# Side-chain requirements of an antibody interface with a microcompartment protein

The target was a bacterial microcompartment domain-containing protein from Poribacteria bacterium: MPIRVEIINAPTEGTIRRLCRRMRFSDQREREEILSRRWGAVALIQGQVAEIFAAADRAEKAADVVIHEIVGACPQHVVVMAIFGDTAAVQAAVQAALEEGR

The starting antibody Fv was: VH: EVQLVQSGAEVKKPGESLKISCQAFGYSLTKYPIEWIRQMPGQGLEWIGLIFALVSYLNYNENFKGQATLSADKSSSTAYLQWSSLKASDTAMYFCARHSPKKKGNAADQYWGQGTMVTVSS VL: DVVMTQTPLSLPVTPGEPASISCTSGQSLDFYGGNTHFHWYLQKPGQSPKLLIYKVSYRASGVPDRFSGSGSGTDFTLKISRVEAEDVGVYFCSQMMFSPFTFGQGTKLEIK

In silico complex, binder last:
Amino acid sequence: MPIRVEIINAPTEGTIRRLCRRMRFSDQREREEILSRRWGAVALIQGQVAEIFAAADRAEKAADVVIHEIVGACPQHVVVMAIFGDTAAVQAAVQAALEEGR
Amino acid sequence: EVQLVQSGAEVKKPGESLKISCQAFGYSLTKYPIEWIRQMPGQGLEWIGLIFALVSYLNYNENFKGQATLSADKSSSTAYLQWSSLKASDTAMYFCARHSPKKKGNAADQYWGQGTMVTVSS
Amino acid sequence: DVVMTQTPLSLPVTPGEPASISCTSGQSLDFYGGNTHFHWYLQKPGQSPKLLIYKVSYRASGVPDRFSGSGSGTDFTLKISRVEAEDVGVYFCSQMMFSPFTFGQGTKLEIK
Repeated sequence: MPIRVEIINAPTEGTIRRLCRRMRFSDQREREEILSRRWGAVALIQGQVAEIFAAADRAEKAADVVIHEIVGACPQHVVVMAIFGDTAAVQAAVQAALEEGR
Repeated sequence: EVQLVQSGAEVKKPGESLKISCQAFGYSLTKYPIEWIRQMPGQGLEWIGLIFALVSYLNYNENFKGQATLSADKSSSTAYLQWSSLKASDTAMYFCARHSPKKKGNAADQYWGQGTMVTVSS
Repeated sequence: DVVMTQTPLSLPVTPGEPASISCTSGQSLDFYGGNTHFHWYLQKPGQSPKLLIYKVSYRASGVPDRFSGSGSGTDFTLKISRVEAEDVGVYFCSQMMFSPFTFGQGTKLEIK
């Protein structure tokens, strides 16, 4: 099952709030950091658990982004991750996430 | 070696359309974002937009939405910039570029096409 | 749009002397992790622009160590410790933090 990707350029405040409602935070400061920053882009990557966790790790290694899981009524073993960053960073993260691992 | 080669110079009349190409050698063009930038005579650089064909992502400068159309062809490893209804003010050198900044410390690879001069005059 | 403002726009320099170019962004380019997608390009006469300094302070491949970049927030500087004849051209700053990507107006460096 291929990884599905959507890139949201210059996400609206509403888009960020809706995403945050579906995220789990360690503390209130972590949540406030997502809500208070101006993001150049947000990417959503969707796929099977093993693939998406590996893709997210590649993305974090490749670019300065913040990644959070989007929780909710997803099919079993399907995971969505949101990748927050500046516009160029998100593009680099997505490119790395889609490279085949070896 | 990675190289971007653009189509040749064009002379156009107002109202005509434009289609210029940017062919990638040494890598598969659709696997990386590719940008289009123009430079009007004696002036600075203006970003037109970006295509990341692998993920069906297009990002246009709002000033050129409705005028510029970006596309890519995987089999020929070629990107295209189309421009509808040219005006004299669209006279410029048009560049394609691949910018691949790395996270921290690594040398960034960046490749620019040689440019395509487009002259729009009556 | 993030406006990028360069000063000076014209920079005549005697060979061997230092040169400095400022670029101010209309919005802070500070970001998570301290990485700022702010770059300097050099366009030599008759050529395409070429990357000179990326992410504020890192020299692109093949760029001599007489070029250095610094800055944060809204204020960025490119310095050339000793200008050589081959450094003639137009220098542009740019930001790739926010769409649309934007460039400074350019600084034309000339030998006087």

Binder residues are marked HC (heavy chain) or LC (light chain), and unmarked residues belong to the target. Numbering is sequential along each chain. The site comprised the helix spanning Thr87 to Leu98, the preceding Asp86, a strand bearing Val5, Ile7 and Asn9, and loops around Arg38 and Asp64. All structures and outcomes were computed, with none measured in an assay. Each candidate was made from, and compared with, the template, the best design so far.

## 1. LC M96H/F98Y

LC Met96 formed a backbone hydrogen bond with Ala88, and LC Phe98 lay against Arg38 and Gly40. In this candidate, predicted binding was weaker. No reliable pose emerged, leaving the cause unresolved.

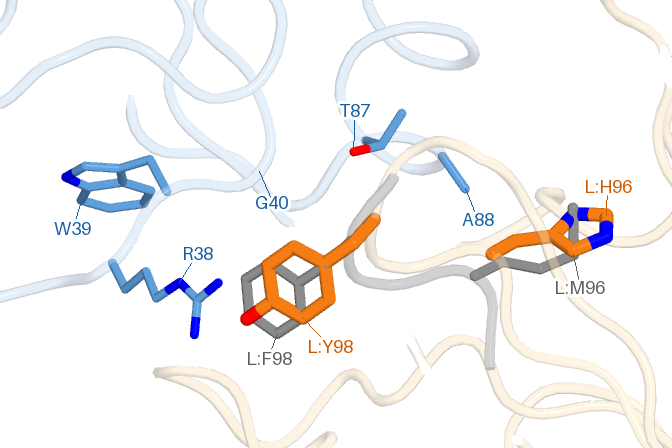
LC M96H/F98Y near Arg38, Gly40 and Ala88, with old side chains gray, new ones orange and target residues blue. Dashes in these pictures mark polar contacts in a single prediction; the text counts only contacts that most of the models share.

## 2. LC F98Q/S99H

LC Phe98 covered Arg38 and Gly40, while LC Ser99 grazed Asn9 and Thr87. Once both were replaced, the modelled interaction was undermined. LC His99 settled against Asn9 and Thr87, but LC Gln98 only brushed Gly40 and Thr87, and HC Asn59 lost its hydrogen bond to Asn9. Losing the aromatic ring may have outweighed the gains.

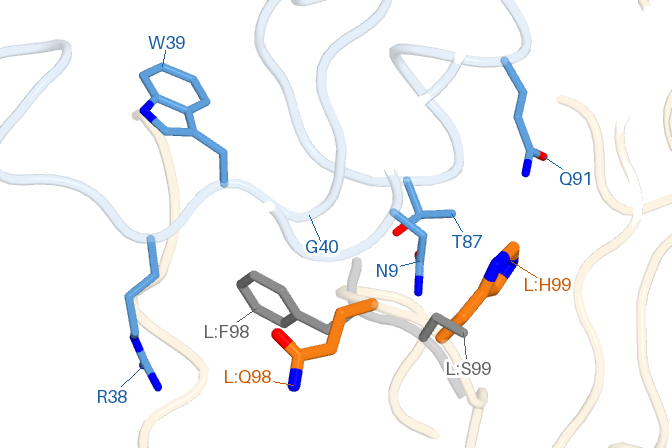
LC F98Q/S99H near Asn9, Arg38, Gly40 and Thr87.

## 3. HC Y32P

HC Tyr32 rested on Gln95. Predicted binding moved neither up nor down appreciably, and the template was retained. The proline scarcely reached Gln95, while HC Phe52 gained contacts with Ile7 and Gln91, perhaps offsetting hydrogen bonds lost to Asn9 and Glu60.

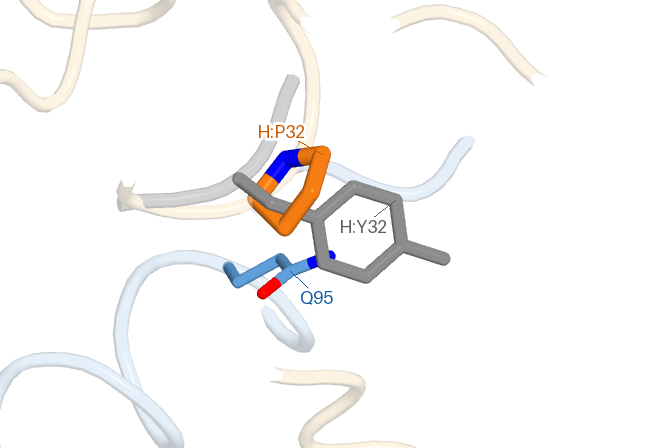
HC Y32P beside Gln95.

## 4. HC F52H/LC F31L

HC Phe52 contacted Val94 and Gln95, and LC Phe31 met Trp39, Gly85 and Asp86. The computed effect on binding was strongly unfavorable. The complex could not be placed with confidence. Both mutations reduced nonpolar surface, and either could have been responsible.

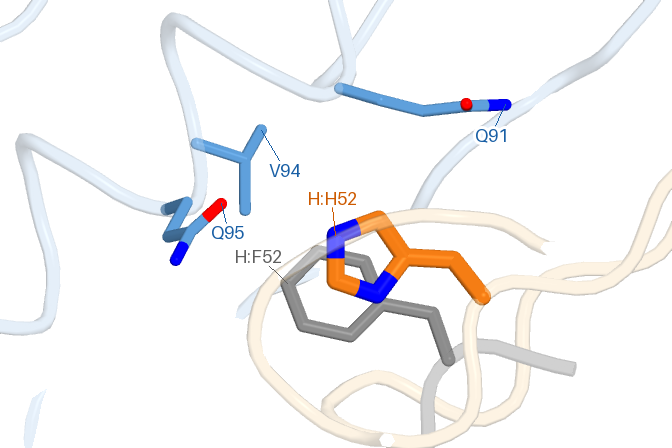
HC F52H near Gln91, Val94 and Gln95.

## 5. HC F52I

Here only HC Phe52, which lay on Val94 and Gln95, was changed. Predicted affinity decreased sharply, again without a dependable pose. Since isoleucine is also hydrophobic, this helix surface probably favored the broad, flat shape of a phenyl ring.

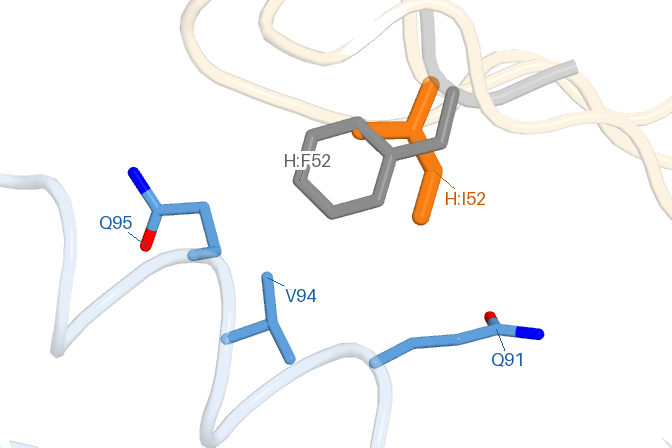
HC F52I superimposed on the template's pose, near Gln91, Val94 and Gln95.

## 6. LC Y32R/F98L

LC Tyr32 touched Arg37 and Val66, and LC Phe98 touched Arg38 and Gly40. The predicted binding outlook was strongly negative. No trustworthy pose was obtained, so charge repulsion near Arg37 and the loss of aromatic packing remained conjectures.

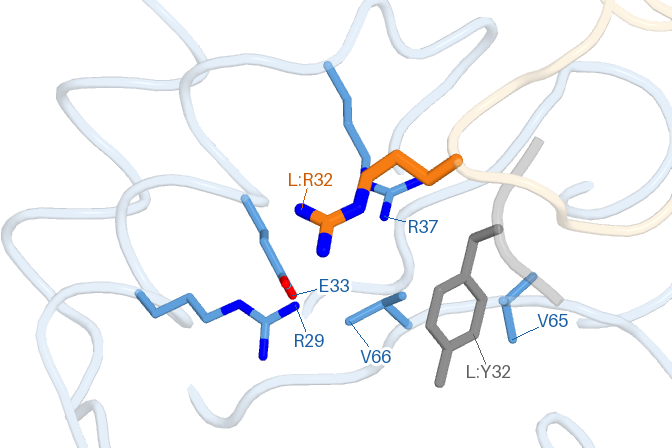
LC Y32R superimposed on the template's pose, near Glu33, Arg37 and Val66.

## 7. LC H37Q/M97A

LC His37 hydrogen-bonded to Asp86 and contacted Ala88 and Ala89. LC Met97 lay against Asp86 and bonded to Thr87 through its backbone. In this candidate, predicted binding was far stronger, and it became the template.

LC Gln37 rested on Asp86, LC Ala97 kept the methionine's contacts, and HC Pro33 gained contact with Gln95. Backbone bonds need no long side chain, so trimming bulk may have improved the fit, although neither mutation was tested alone.

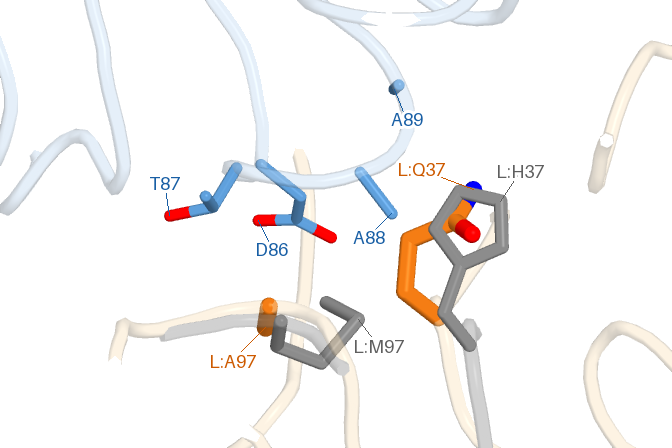
LC H37Q/M97A beside Asp86, Thr87, Ala88 and Ala89.

## 8. HC P101L/N106P

HC Pro101 grazed Ala88, and HC Asn106 hydrogen-bonded to the Lys61 backbone. With both replaced, the modelled interaction weakened. HC Leu101 just reached Ala92, HC Pro106 made no lasting contact, and LC Tyr32 left Val66. The new proline may have constrained the loop unfavorably.

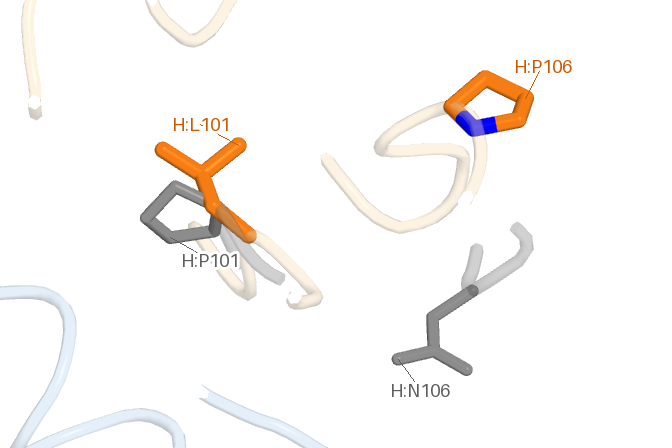
HC P101L/N106P with the template superimposed on the new pose and no target residue close enough to draw.

## 9. LC F98Y

LC Phe98, lying against Arg38 and Gly40, received a hydroxyl group. Predicted binding moved steeply downward. The tyrosine kept both partners, HC Pro33 left Gln95, and HC Lys103 gained a salt bridge with Asp64. These contacts did not explain so large a loss, though partly burying the hydroxyl could have been costly.

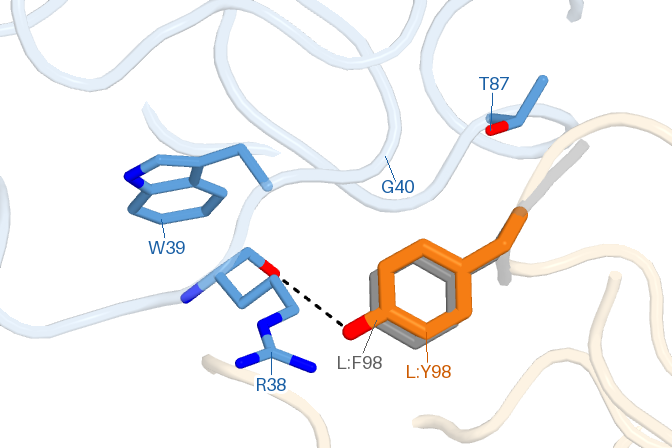
LC F98Y near Arg38, Trp39, Gly40 and Thr87.

## 10. HC K103L

HC Lys103 hydrogen-bonded to the backbones of Glu60 and Ala62 and lay along Ala63 and Asp64. The computed effect on binding was unfavorable. Leucine retained only the backbone bond to Ala62, although HC Lys104 formed a salt bridge with Asp64. Lysine's reach and amino group probably suited this helix end and its acidic surroundings.

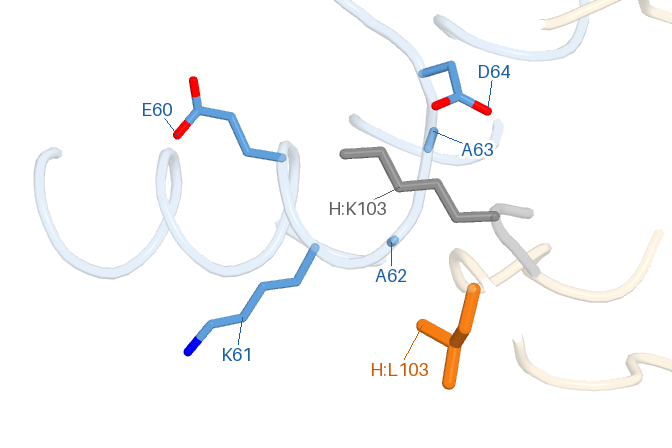
HC K103L beside Glu60 through Asp64.

## 11. HC L54Q

HC Leu54 sat against Leu98. Predicted affinity increased, and the mutation joined LC H37Q/M97A in the template. Glutamine kept the same partner, so the contacts did not explain the gain. Its amide may have better suited a partly solvent-exposed position.

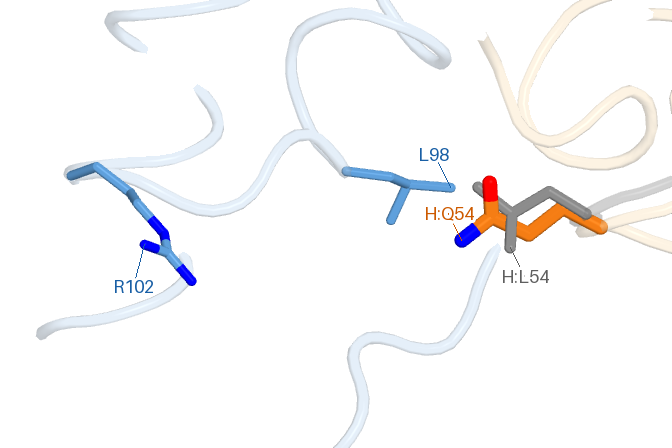
HC L54Q near target residues Leu98 and Arg102.

## 12. LC M96V

LC Met96 shared a backbone hydrogen bond with Ala88. The predicted binding outlook was negative. Valine kept that bond and added packing against Ala88, but LC Gln37 lost Ala88, and LC Asp30 and LC Phe31 lost their contacts with Arg37. Branching close to the backbone may have displaced these neighbors.

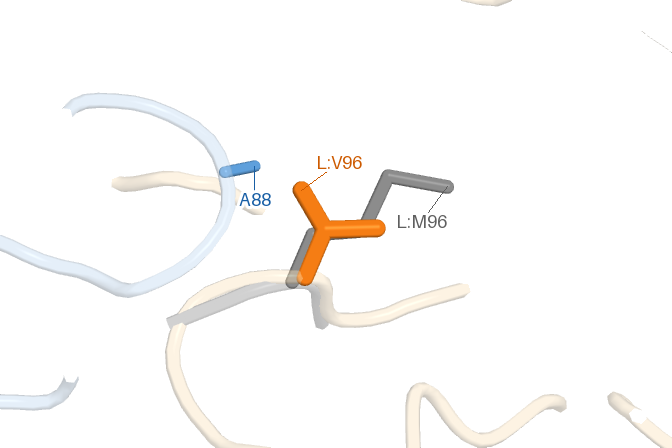
LC M96V beside Ala88.

## 13. HC K31L

HC Lys31 made only glancing contact with Gln95. In this candidate, predicted binding was about as strong as in the template, which was kept. Leucine was equally peripheral, suggesting that this side chain contributed little.

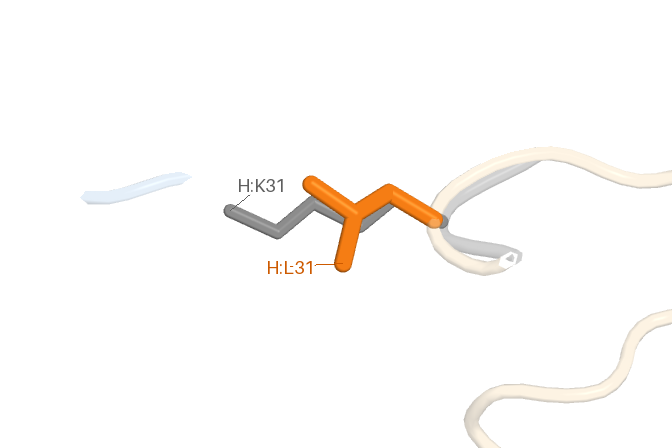
HC K31L, with no target residue close enough to draw.

## 14. HC P101I

In the current template, HC Pro101 rested on Ala88. Once it was replaced, the modelled interaction was essentially preserved, and the template stood. Isoleucine brushed Ala92, while LC Gln37 lost Ala88 and Ala89. This tolerance hinted that HC N106P had been the costlier mutation in candidate 8.

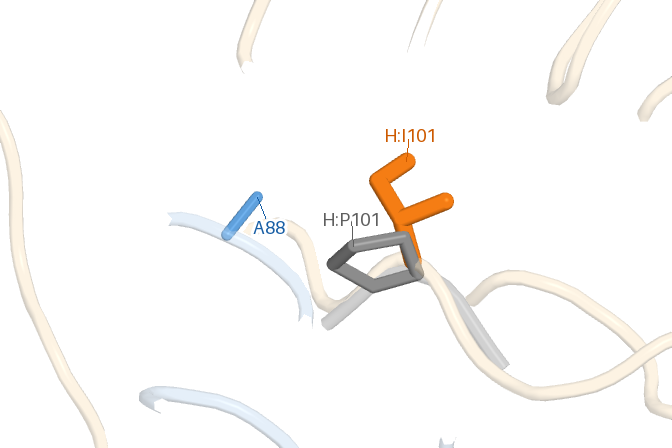
HC P101I beside Ala88.

## 15. HC N106R/LC Y32D

HC Asn106 had no persistent contact in this template, and LC Tyr32 lay on Val66. Predicted binding stayed about level, and neither mutation was kept. HC Arg106 grazed Lys61 and Ala62, and LC Asp32 grazed Arg37. Attraction to that arginine might have offset the lost packing, consistent with the repulsion proposed for candidate 6.

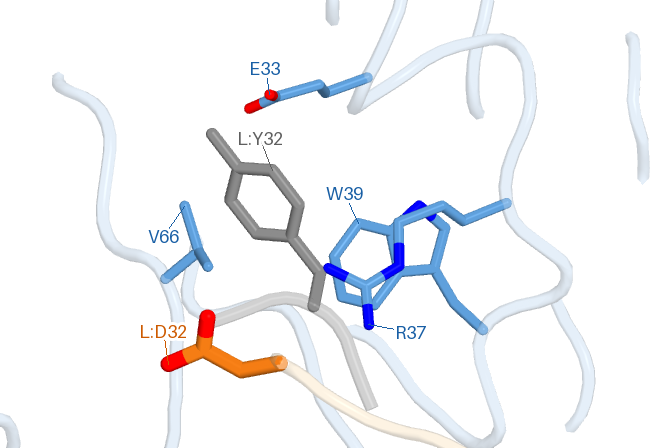
LC Y32D near Glu33, Arg37, Trp39 and Val66.

## The final design and the target's preferences

The best design combined LC H37Q/M97A with HC L54Q and was predicted to bind far better than the start: VH: EVQLVQSGAEVKKPGESLKISCQAFGYSLTKYPIEWIRQMPGQGLEWIGLIFAQVSYLNYNENFKGQATLSADKSSSTAYLQWSSLKASDTAMYFCARHSPKKKGNAADQYWGQGTMVTVSS VL: DVVMTQTPLSLPVTPGEPASISCTSGQSLDFYGGNTQFHWYLQKPGQSPKLLIYKVSYRASGVPDRFSGSGSGTDFTLKISRVEAEDVGVYFCSQMAFSPFTFGQGTKLEIK

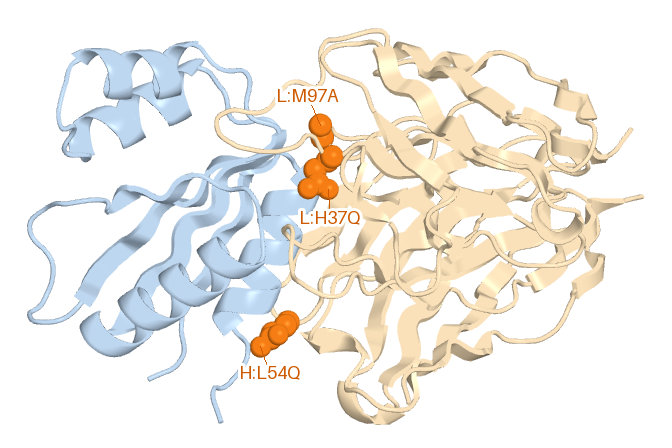
The final complex, with the target pale blue, the binder pale orange and the mutated side chains as orange spheres.

The predictions favored phenylalanine at HC 52, against Val94 and Gln95, and at LC 98, against Arg38 and Gly40, together with lysine at HC 103 along Glu60 to Asp64. LC Phe31 also packed broadly, although it was never varied alone. The backbone of LC 96 and 97 held Ala88 and Thr87, and the preferred arrangement there was LC Met96 with the pairing of LC Ala97 and LC Gln37. Glutamine was preferred to leucine at HC 54, while HC 31, 32 and 101 tolerated substitution without benefit.

The predictions argued against isoleucine at HC 52, a hydroxyl on LC Phe98, branched valine at LC 96 and nonpolar leucine at HC 103. Less certainly, because they came in pairs with other mutations, proline at HC 106 and arginine at LC 32 were also disfavored.